The target was a DUF4166 domain-containing protein from unclassified Candidatus Rokubacteria.

Target sequence: MLSVIGGWHALARRFRSDDDIDGERFRFRSAGIGWGPFPVNYGNVIFATVGRRGLALSVFLPFRFMHPPLVIPWPAVERCEAVRVFWRRQVAVYVTGFRPRRLLFGGALGRAILATWTEARGRA

Starting binder: DPEEKAMNDEEIGAERVLVGFNAMLAALREALRKHPGKYGRLLRFMIRVIEASKPVLLKILAEIRKENQ

Computed backbone of the complex, before any changes:
Amino acid sequence: MLSVIGGWHALARRFRSDDDIDGERFRFRSAGIGWGPFPVNYGNVIFATVGRRGLALSVFLPFRFMHPPLVIPWPAVERCEAVRVFWRRQVAVYVTGFRPRRLLFGGALGRAILATWTEARGRA
Amino acid sequence: DPEEKAMNDEEIGAERVLVGFNAMLAALREALRKHPGKYGRLLRFMIRVIEASKPVLLKILAEIRKENQ
């Protein structure tokens, strides 16, 4: 329990940002942060923007006070890869200095993250 | 199903949050009714916050449904 909340706060120490970034917007999505047995510990409360600069993440009210908004620049993402957790297809996002923890995203959000990160890495 | 627009993730997600808000309100109201003096201020605060969040959620859900037409 504390490791899940601590995961977001660990990212916030480095990546807390209220900046709006340009990109594809996703509302009311799920994410997994940490290493629990399930791919989701933020069920349907995630708002995300996937853009050229990076990945912006926030949570819906009323949980926003406990979860500062984040902007994770692509250079801080060491690896993105498609993985399978139980029956769910996810995209695992590995942030520098956050290991062994990872972020897990499914569906269109996961696909957008993988594609955009891959494009950004190829350009570098 | 990747091509099925009718199963829009954000509409389903918003609906699940609404169900969760309603369930949390019911539980908090019941707890407050049974234990009005114990943690009563915290319970009332949590109810107020969720009640204030519901109109915002409903407005966004309506917008998503309109977008999916």

All structures and binding outcomes described here were computed, and none was measured in the laboratory.

The first variant of the binder was p.Val49Gln + p.Leu57Phe + p.Ile64Ala, all in helix 3. Val49 had rested on the target's Pro62, Leu57 on its Phe28 and Phe60, and Ile64 on its Arg27 and Phe28. The result was a large predicted loss, and the starting design remained the current lead. No reliable binding mode emerged. Changing polarity and size along one nonpolar face probably spoiled its fit, though no single mutation could be blamed.

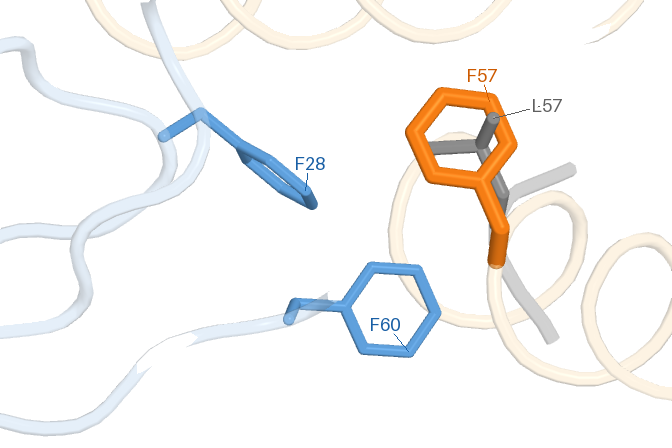
p.Leu57Phe beside target Phe28 and Phe60, with the old side chain gray, the new one orange and the target's residues blue. Here and below, any dashes link polar atoms that lie close in one sampled model; a bond that most other predictions lack is treated as absent in the text.

In helix 1, p.Met7Glu replaced a methionine that had no stable contact with the target. The variant was superior by the score and became the current lead. The binder shifted, and Glu7 formed a salt bridge with target Arg88. Binder Asn8 reached target Gly107 and Ala108, and binder Met46 met target Phe63, while Asp9 lost its bridge to target Arg29. A carboxylate plausibly suited this arginine-rich region better than methionine did.

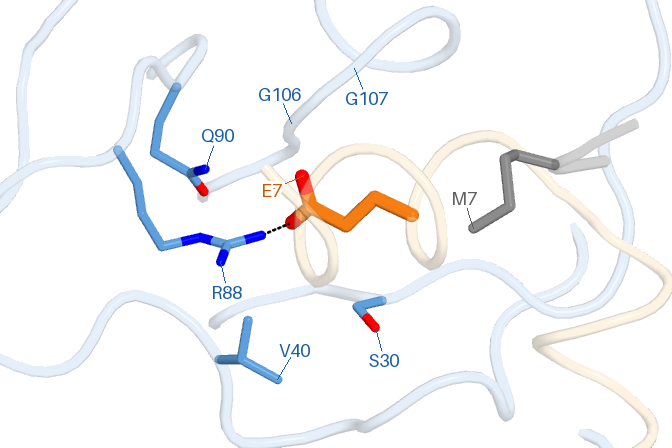
p.Met7Glu near target Arg88, Gly106 and Gly107, with the old binder superimposed on the new pose.

The mutation p.Phe21Trp enlarged a helix 2 ring that lay against target Phe60 and Pro62. Predicted binding was essentially unchanged, and the mutation was not kept. Tryptophan also reached target Leu61, and binder Glu10 gained contacts with target Arg27 and Arg29, but Asn8 left target Gly107. The site apparently had room for a larger ring without rewarding it.

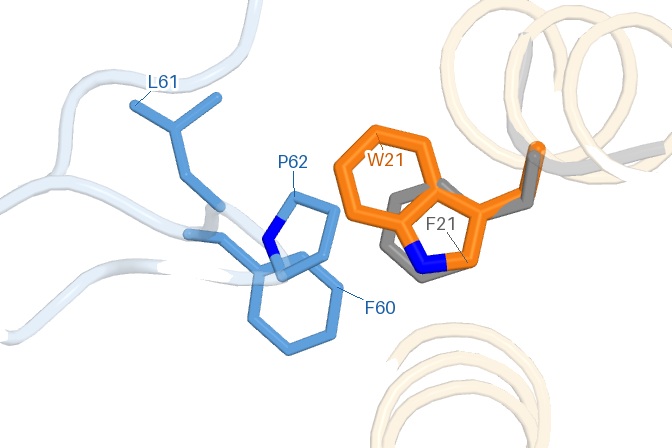
p.Phe21Trp with target Phe60, Leu61 and Pro62.

Near the end of helix 3, p.Glu67Val removed the glutamate that paired with target Arg27. This variant was far inferior by the score and was dropped. The binder could no longer be placed with confidence. Valine is short, uncharged and less favorable in helices, so the likeliest explanation was the loss of a salt bridge anchoring this end.

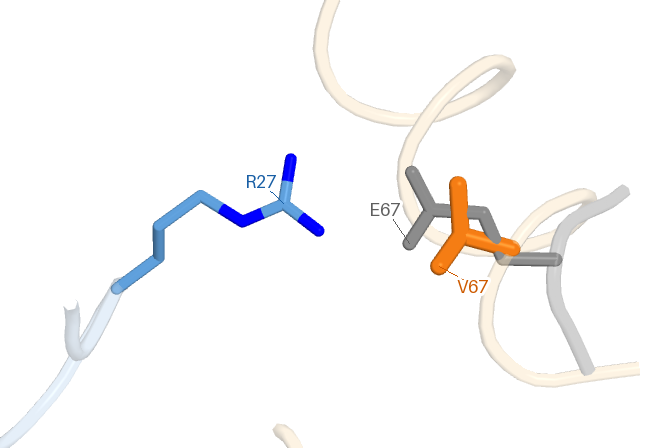
p.Glu67Val near target Arg27, with the variant superimposed on the earlier pose.

The variant p.Leu57Thr + p.Ile60Pro + p.Ile64Gln altered successive turns of helix 3. Leu57 and Ile60 had both touched target Phe28 and Phe60, and Ile64 had touched target Arg27 and Phe28. A large predicted loss followed, leaving the current lead in place. The model found no convincing complex. Proline may have disrupted the helix while the polar replacements stripped cover from target Phe28.

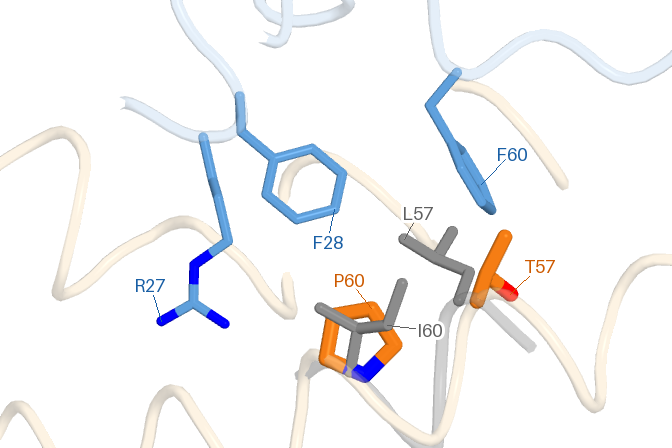
p.Leu57Thr and p.Ile60Pro near target Arg27, Phe28 and Phe60, superimposed on the earlier pose.

Next came p.Arg16Gln + p.Met24Phe + p.Ile50Met. In helix 2, Arg16 had leaned on target Asn44 and Met24 had grazed target Pro62, which Ile50 of helix 3 also contacted. By the score, the combination was much inferior, and it was discarded. Its docking was uncertain. Reshaping the side chains around target Pro62 may have disturbed the packing, but the loss of the binder's arginine could also have mattered.

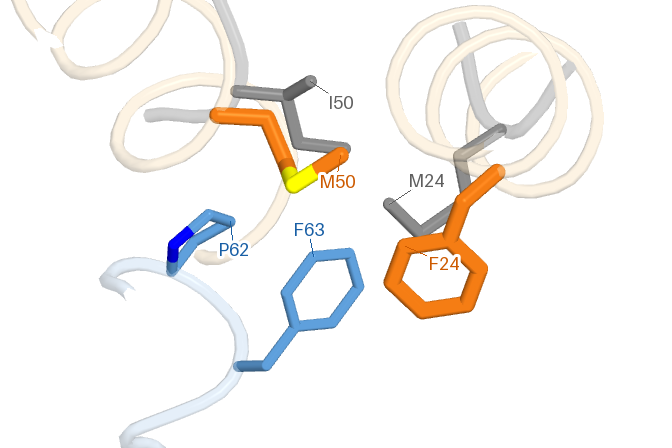
p.Ile50Met and p.Met24Phe with target Pro62 and Phe63.

With p.Glu7Ile, helix 1 gave up the glutamate bridged to target Arg88. The outcome was a predicted loss, so Glu7 stayed. Isoleucine found no lasting partner, and binder Met46, Val49 and Ile50 lost contacts around target Pro62 and Phe63. Like the original methionine, a nonpolar residue here seemed to offer the target little.

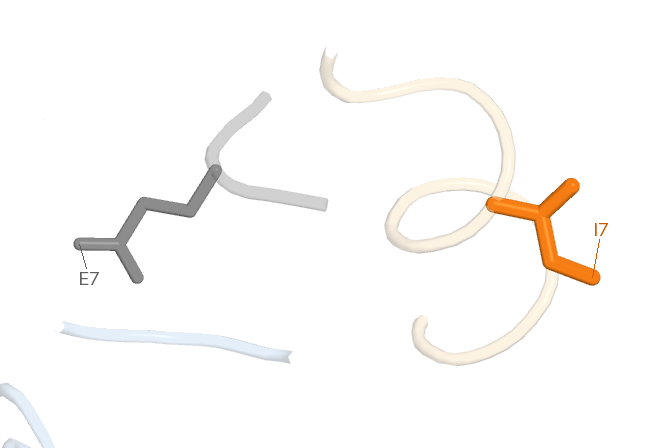
p.Glu7Ile, with the old binder superimposed on the new pose and no target residue close enough to draw.

In helix 2, p.Ala14Arg replaced a methyl group that sat against target Phe28. The predicted loss was large, and alanine was retained. No trustworthy pose was obtained. Arginine was probably too long for this close approach, and it brought positive charge near target Arg27 and Arg29.

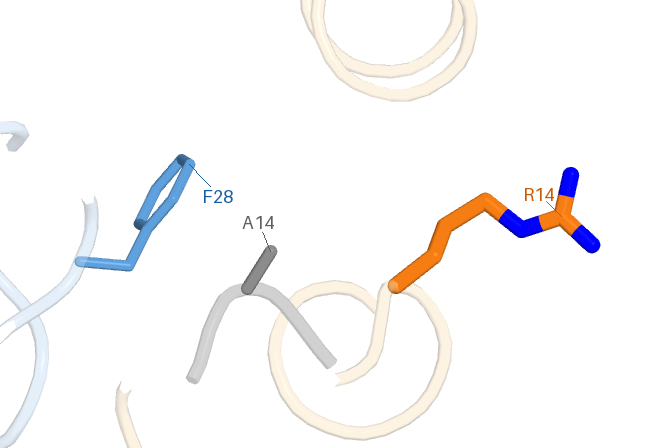
p.Ala14Arg beside target Phe28, with the variant superimposed on the earlier pose.

The mutation p.Lys5Ala shortened a helix 1 residue that had no regular partner on the target. It produced a predicted gain and was carried forward in the current lead. Ala5 made no steady contact either, but binder Glu7 traded its bridge to target Arg88 for hydrogen bonds with target Arg29 and Ser30. The benefit was presumably indirect: alanine favors helices, and removing lysine reduced the positive charge approaching a basic surface.

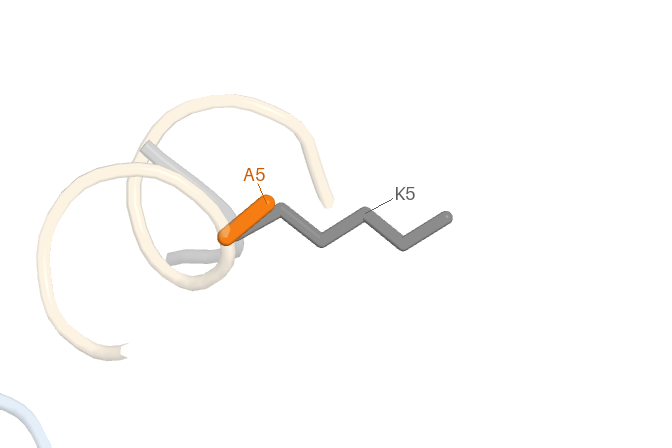
p.Lys5Ala, with no target residue close enough to draw.

The variant p.Glu7Asp + p.Asp9Asn + p.Ser53Gln touched separate parts of the binder. Glu7 had hydrogen-bonded to target Arg29, Ser30 and Asn44, the loop residue Asp9 had brushed target Arg29, and Ser53 in helix 3 had skimmed target Phe60, Leu61 and Pro62. It scored about level with the current lead and was not adopted. Asp7 kept a bond to the backbone of target Ser30, Asn9 had no steady partner, and Gln53 lay on target Phe60. Added packing around target Pro62 and Phe63 may have offset the lost hydrogen bonds.

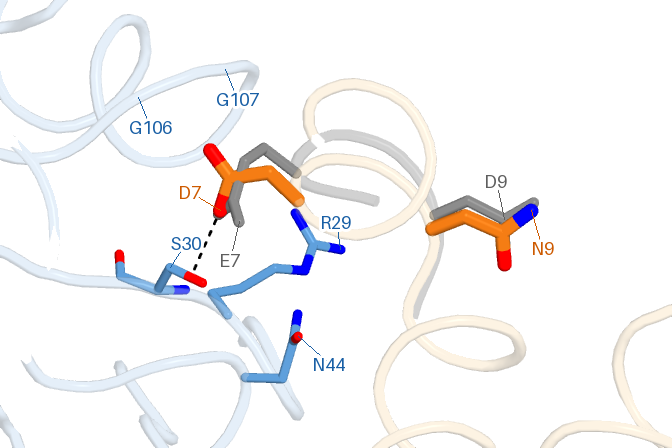
p.Glu7Asp and p.Asp9Asn near target Arg29, Ser30 and Asn44.

In p.Asn8Asp + p.Pro55Ala + p.Leu57Asn, helices 1 and 3 changed together. Asn8 had hydrogen-bonded to target Arg111 and the backbone of target Ala108, Pro55 had made no stable contact, and Leu57 had lain on target Phe28 and Phe60. The variant proved superior by the score, and all three mutations entered the current lead. Asp8 formed salt bridges with target Arg29 and Arg111, and binder Glu4 also paired with target Arg111. Ala55 stayed off the interface, while Asn57 kept leucine's partners. The new charge and the removal of a proline from helix 3 were both plausible contributors, although neither was tested alone.

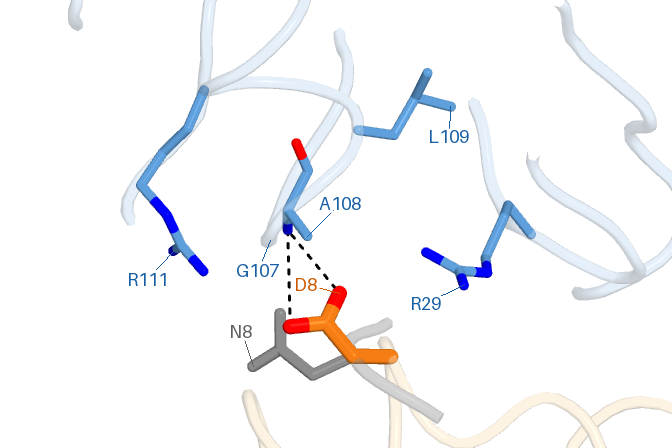
p.Asn8Asp among target Arg29, Gly107, Ala108, Leu109 and Arg111.

The mutation p.Ser53Met lengthened a helix 3 residue that now rested on target Pro62. It brought a large predicted loss and was set aside. Methionine touched target Leu61 instead, while binder Val49 lost target Pro62, Ile50 lost target Phe63, and Glu4 lost target Gly107. In this setting, the longer side chain seemed to displace its neighbors from the target.

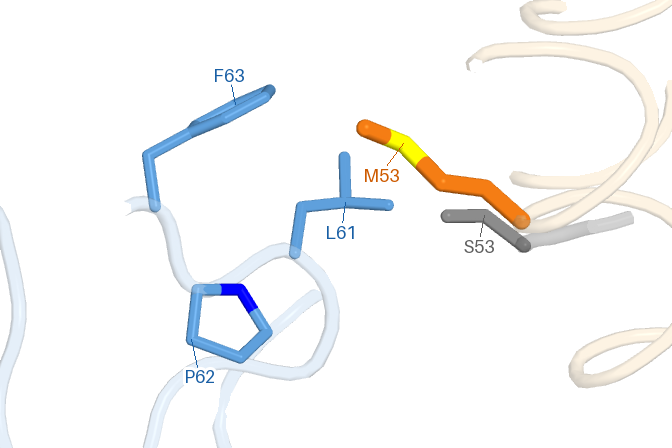
p.Ser53Met with target Leu61, Pro62 and Phe63.

The mutation p.Phe21Trp was then tried on the current lead, where Phe21 still contacted target Phe60 and Pro62. The score showed no real difference, and phenylalanine stayed. Tryptophan kept the same partners, while binder Met46 and Ile50 lost target Phe63 and Ser53 lost target Pro62. Any benefit from the broader ring was perhaps cancelled nearby.

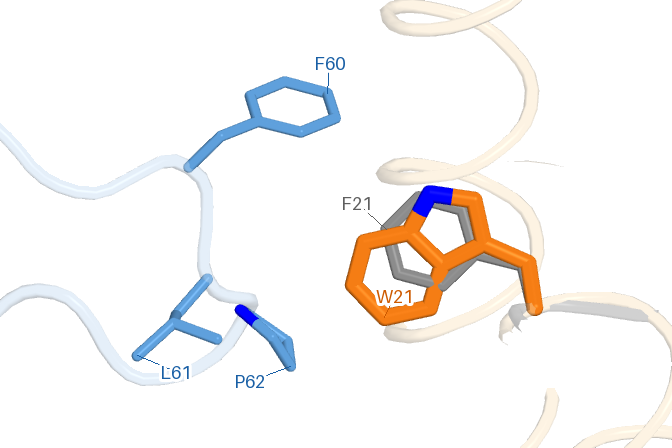
p.Phe21Trp against target Phe60, Leu61 and Pro62.

The variant p.Glu3Arg + p.Ala14Gln + p.Glu67Asp altered each helix. Glu3 had paired with target Arg88, Ala14 had abutted target Phe28, and Glu67 had paired with target Arg27. It was markedly inferior by the score and went no further. The model could not settle on a binding mode. Charge reversal at position 3, crowding at 14 and a shorter reach at 67 were all possible causes.

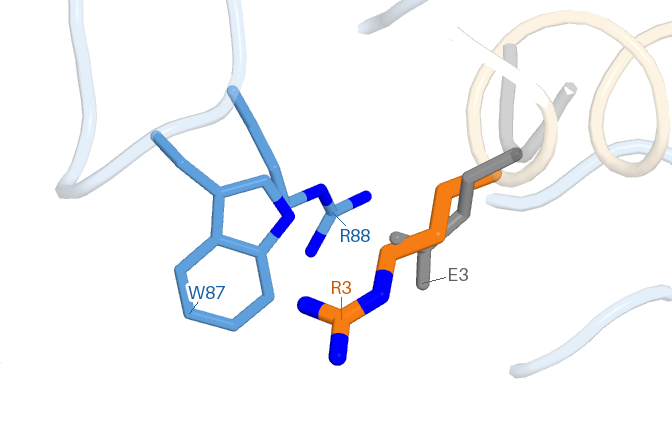
p.Glu3Arg near target Trp87 and Arg88.

In helix 1, p.Glu4Arg reversed the charge of a residue that bridged target Arg89 and Arg111 and touched target Gly107. A predicted loss resulted, and Glu4 was kept. Arg4 had no stable contact, and binder Glu10 lost some of its interactions with target Arg27 and Arg29. Repulsion from the target's arginines was the likely reason.

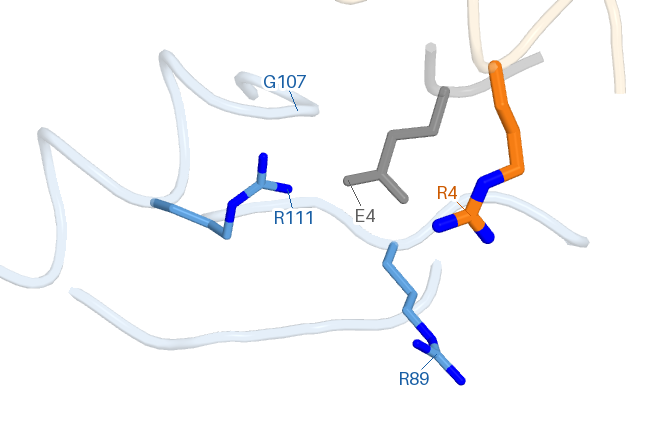
p.Glu4Arg with target Arg89, Gly107 and Arg111.

The next combination was p.Ala6Glu + p.Phe21Trp + p.Ser53Met. Ala6 in helix 1 had lacked a steady partner, Phe21 had contacted target Phe60 and Pro62, and Ser53 had touched target Pro62. Together they gave a predicted gain, and the variant became the current lead. Trp21 and Met53 each packed against target Phe60, Leu61 and Pro62. Binder Val17 gained target Val45 and binder Phe45 gained target Phe63, although Ile50 lost contact. Since tryptophan alone had been neutral and methionine alone strongly unfavorable, the two may have fitted the patch only as a pair. Glu6 made no steady contact, but its charge could also have helped.

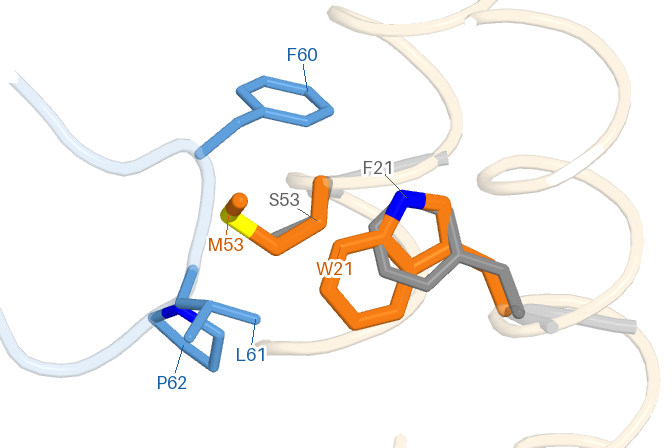
p.Phe21Trp and p.Ser53Met with target Phe60, Leu61 and Pro62.

The variant p.Gly13Ile + p.Ile60Gln + p.Ile64Asp changed the surroundings of target Phe28. Gly13 in helix 2 had lightly touched that ring and target Asn44, Ile60 had met the ring and target Phe47, and Ile64 had met the ring and target Arg27. The score placed it far below the current lead, and it was rejected. No dependable complex was predicted. Polar side chains probably covered the aromatic patch poorly, and isoleucine may have crowded the space at position 13.

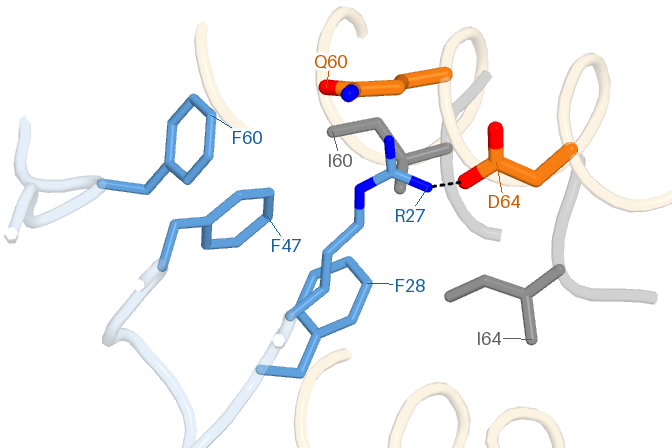
p.Ile60Gln and p.Ile64Asp near target Arg27, Phe28, Phe47 and Phe60.

With p.Glu3Ile + p.Glu7Arg + p.Glu10Tyr, the binder exchanged several acidic residues. Glu3 had hydrogen-bonded to target Trp87, Glu7 had rested on target Gly106, and Glu10 in helix 2 had bridged target Arg27 and Arg29. This meant a large predicted loss, and the glutamates were retained. The binder's position became uncertain. The mutations presumably eroded its charge complementarity with the target, though their shares could not be separated.

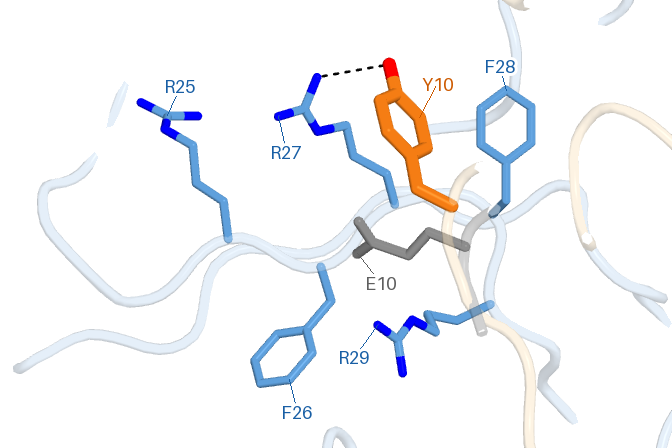
p.Glu10Tyr beside target Arg25, Phe26, Arg27, Phe28 and Arg29.

The mutation p.Asp8Ile replaced the helix 1 aspartate that bridged target Arg29 and Arg111 and nestled against target Gly107 and Ala108. The variant was inferior by the score and was not kept. Isoleucine only grazed target Asn44, and binder Glu4, Glu7 and Glu10 also lost contacts. The aspartate appeared to help seat the whole acidic segment, which a nonpolar side chain could not do.

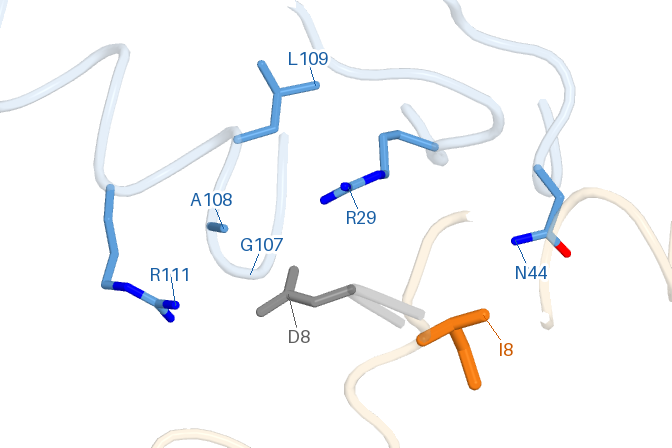
p.Asp8Ile near target Arg29, Asn44, Gly107, Ala108 and Arg111.

The best design overall carried p.Lys5Ala + p.Ala6Glu + p.Met7Glu + p.Asn8Asp + p.Phe21Trp + p.Ser53Met + p.Pro55Ala + p.Leu57Asn. It was far superior to the start by the score, and its interface was predicted with confidence.

Final binder: DPEEAEEDDEEIGAERVLVGWNAMLAALREALRKHPGKYGRLLRFMIRVIEAMKAVNLKILAEIRKENQ

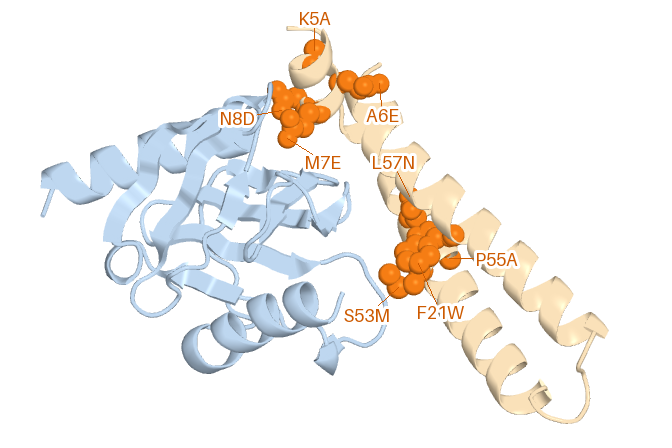
The final complex, with the target pale blue, the binder pale orange and the side chains that differ from the start as orange spheres.

The predictions favored a binder that met this target's arginines with acids and covered its aromatic loops with closely fitted, mostly nonpolar side chains. Binder Glu4 paired with target Arg89 and Arg111, Asp8 with target Arg29 and Arg111, and Glu67 with target Arg27, and replacing any one of them alone brought a predicted loss. Binder Glu10 also bridged target Arg27 and Arg29. Position 7 preferred glutamate to methionine or isoleucine, even though its partner changed between designs.

Around target Phe28, the favored arrangement was a small residue at binder position 14 and isoleucines at 60 and 64, although the isoleucines were only changed alongside other residues. Binder Val17, Val56 and Asn57 lay against target Phe60, with Asn57 showing that a polar side chain could be accommodated. The target's stretch from Phe60 to Phe63 was covered by binder Trp21, Phe45, Met46, Val49 and Met53, with methionine at 53 favored only in the company of Trp21 and Glu6.

The predictions argued against positive charge in helix 1, nonpolar replacements for the acids facing the target, and bulk at position 14. They also disfavored combinations that put proline or polar residues at positions 60 and 64.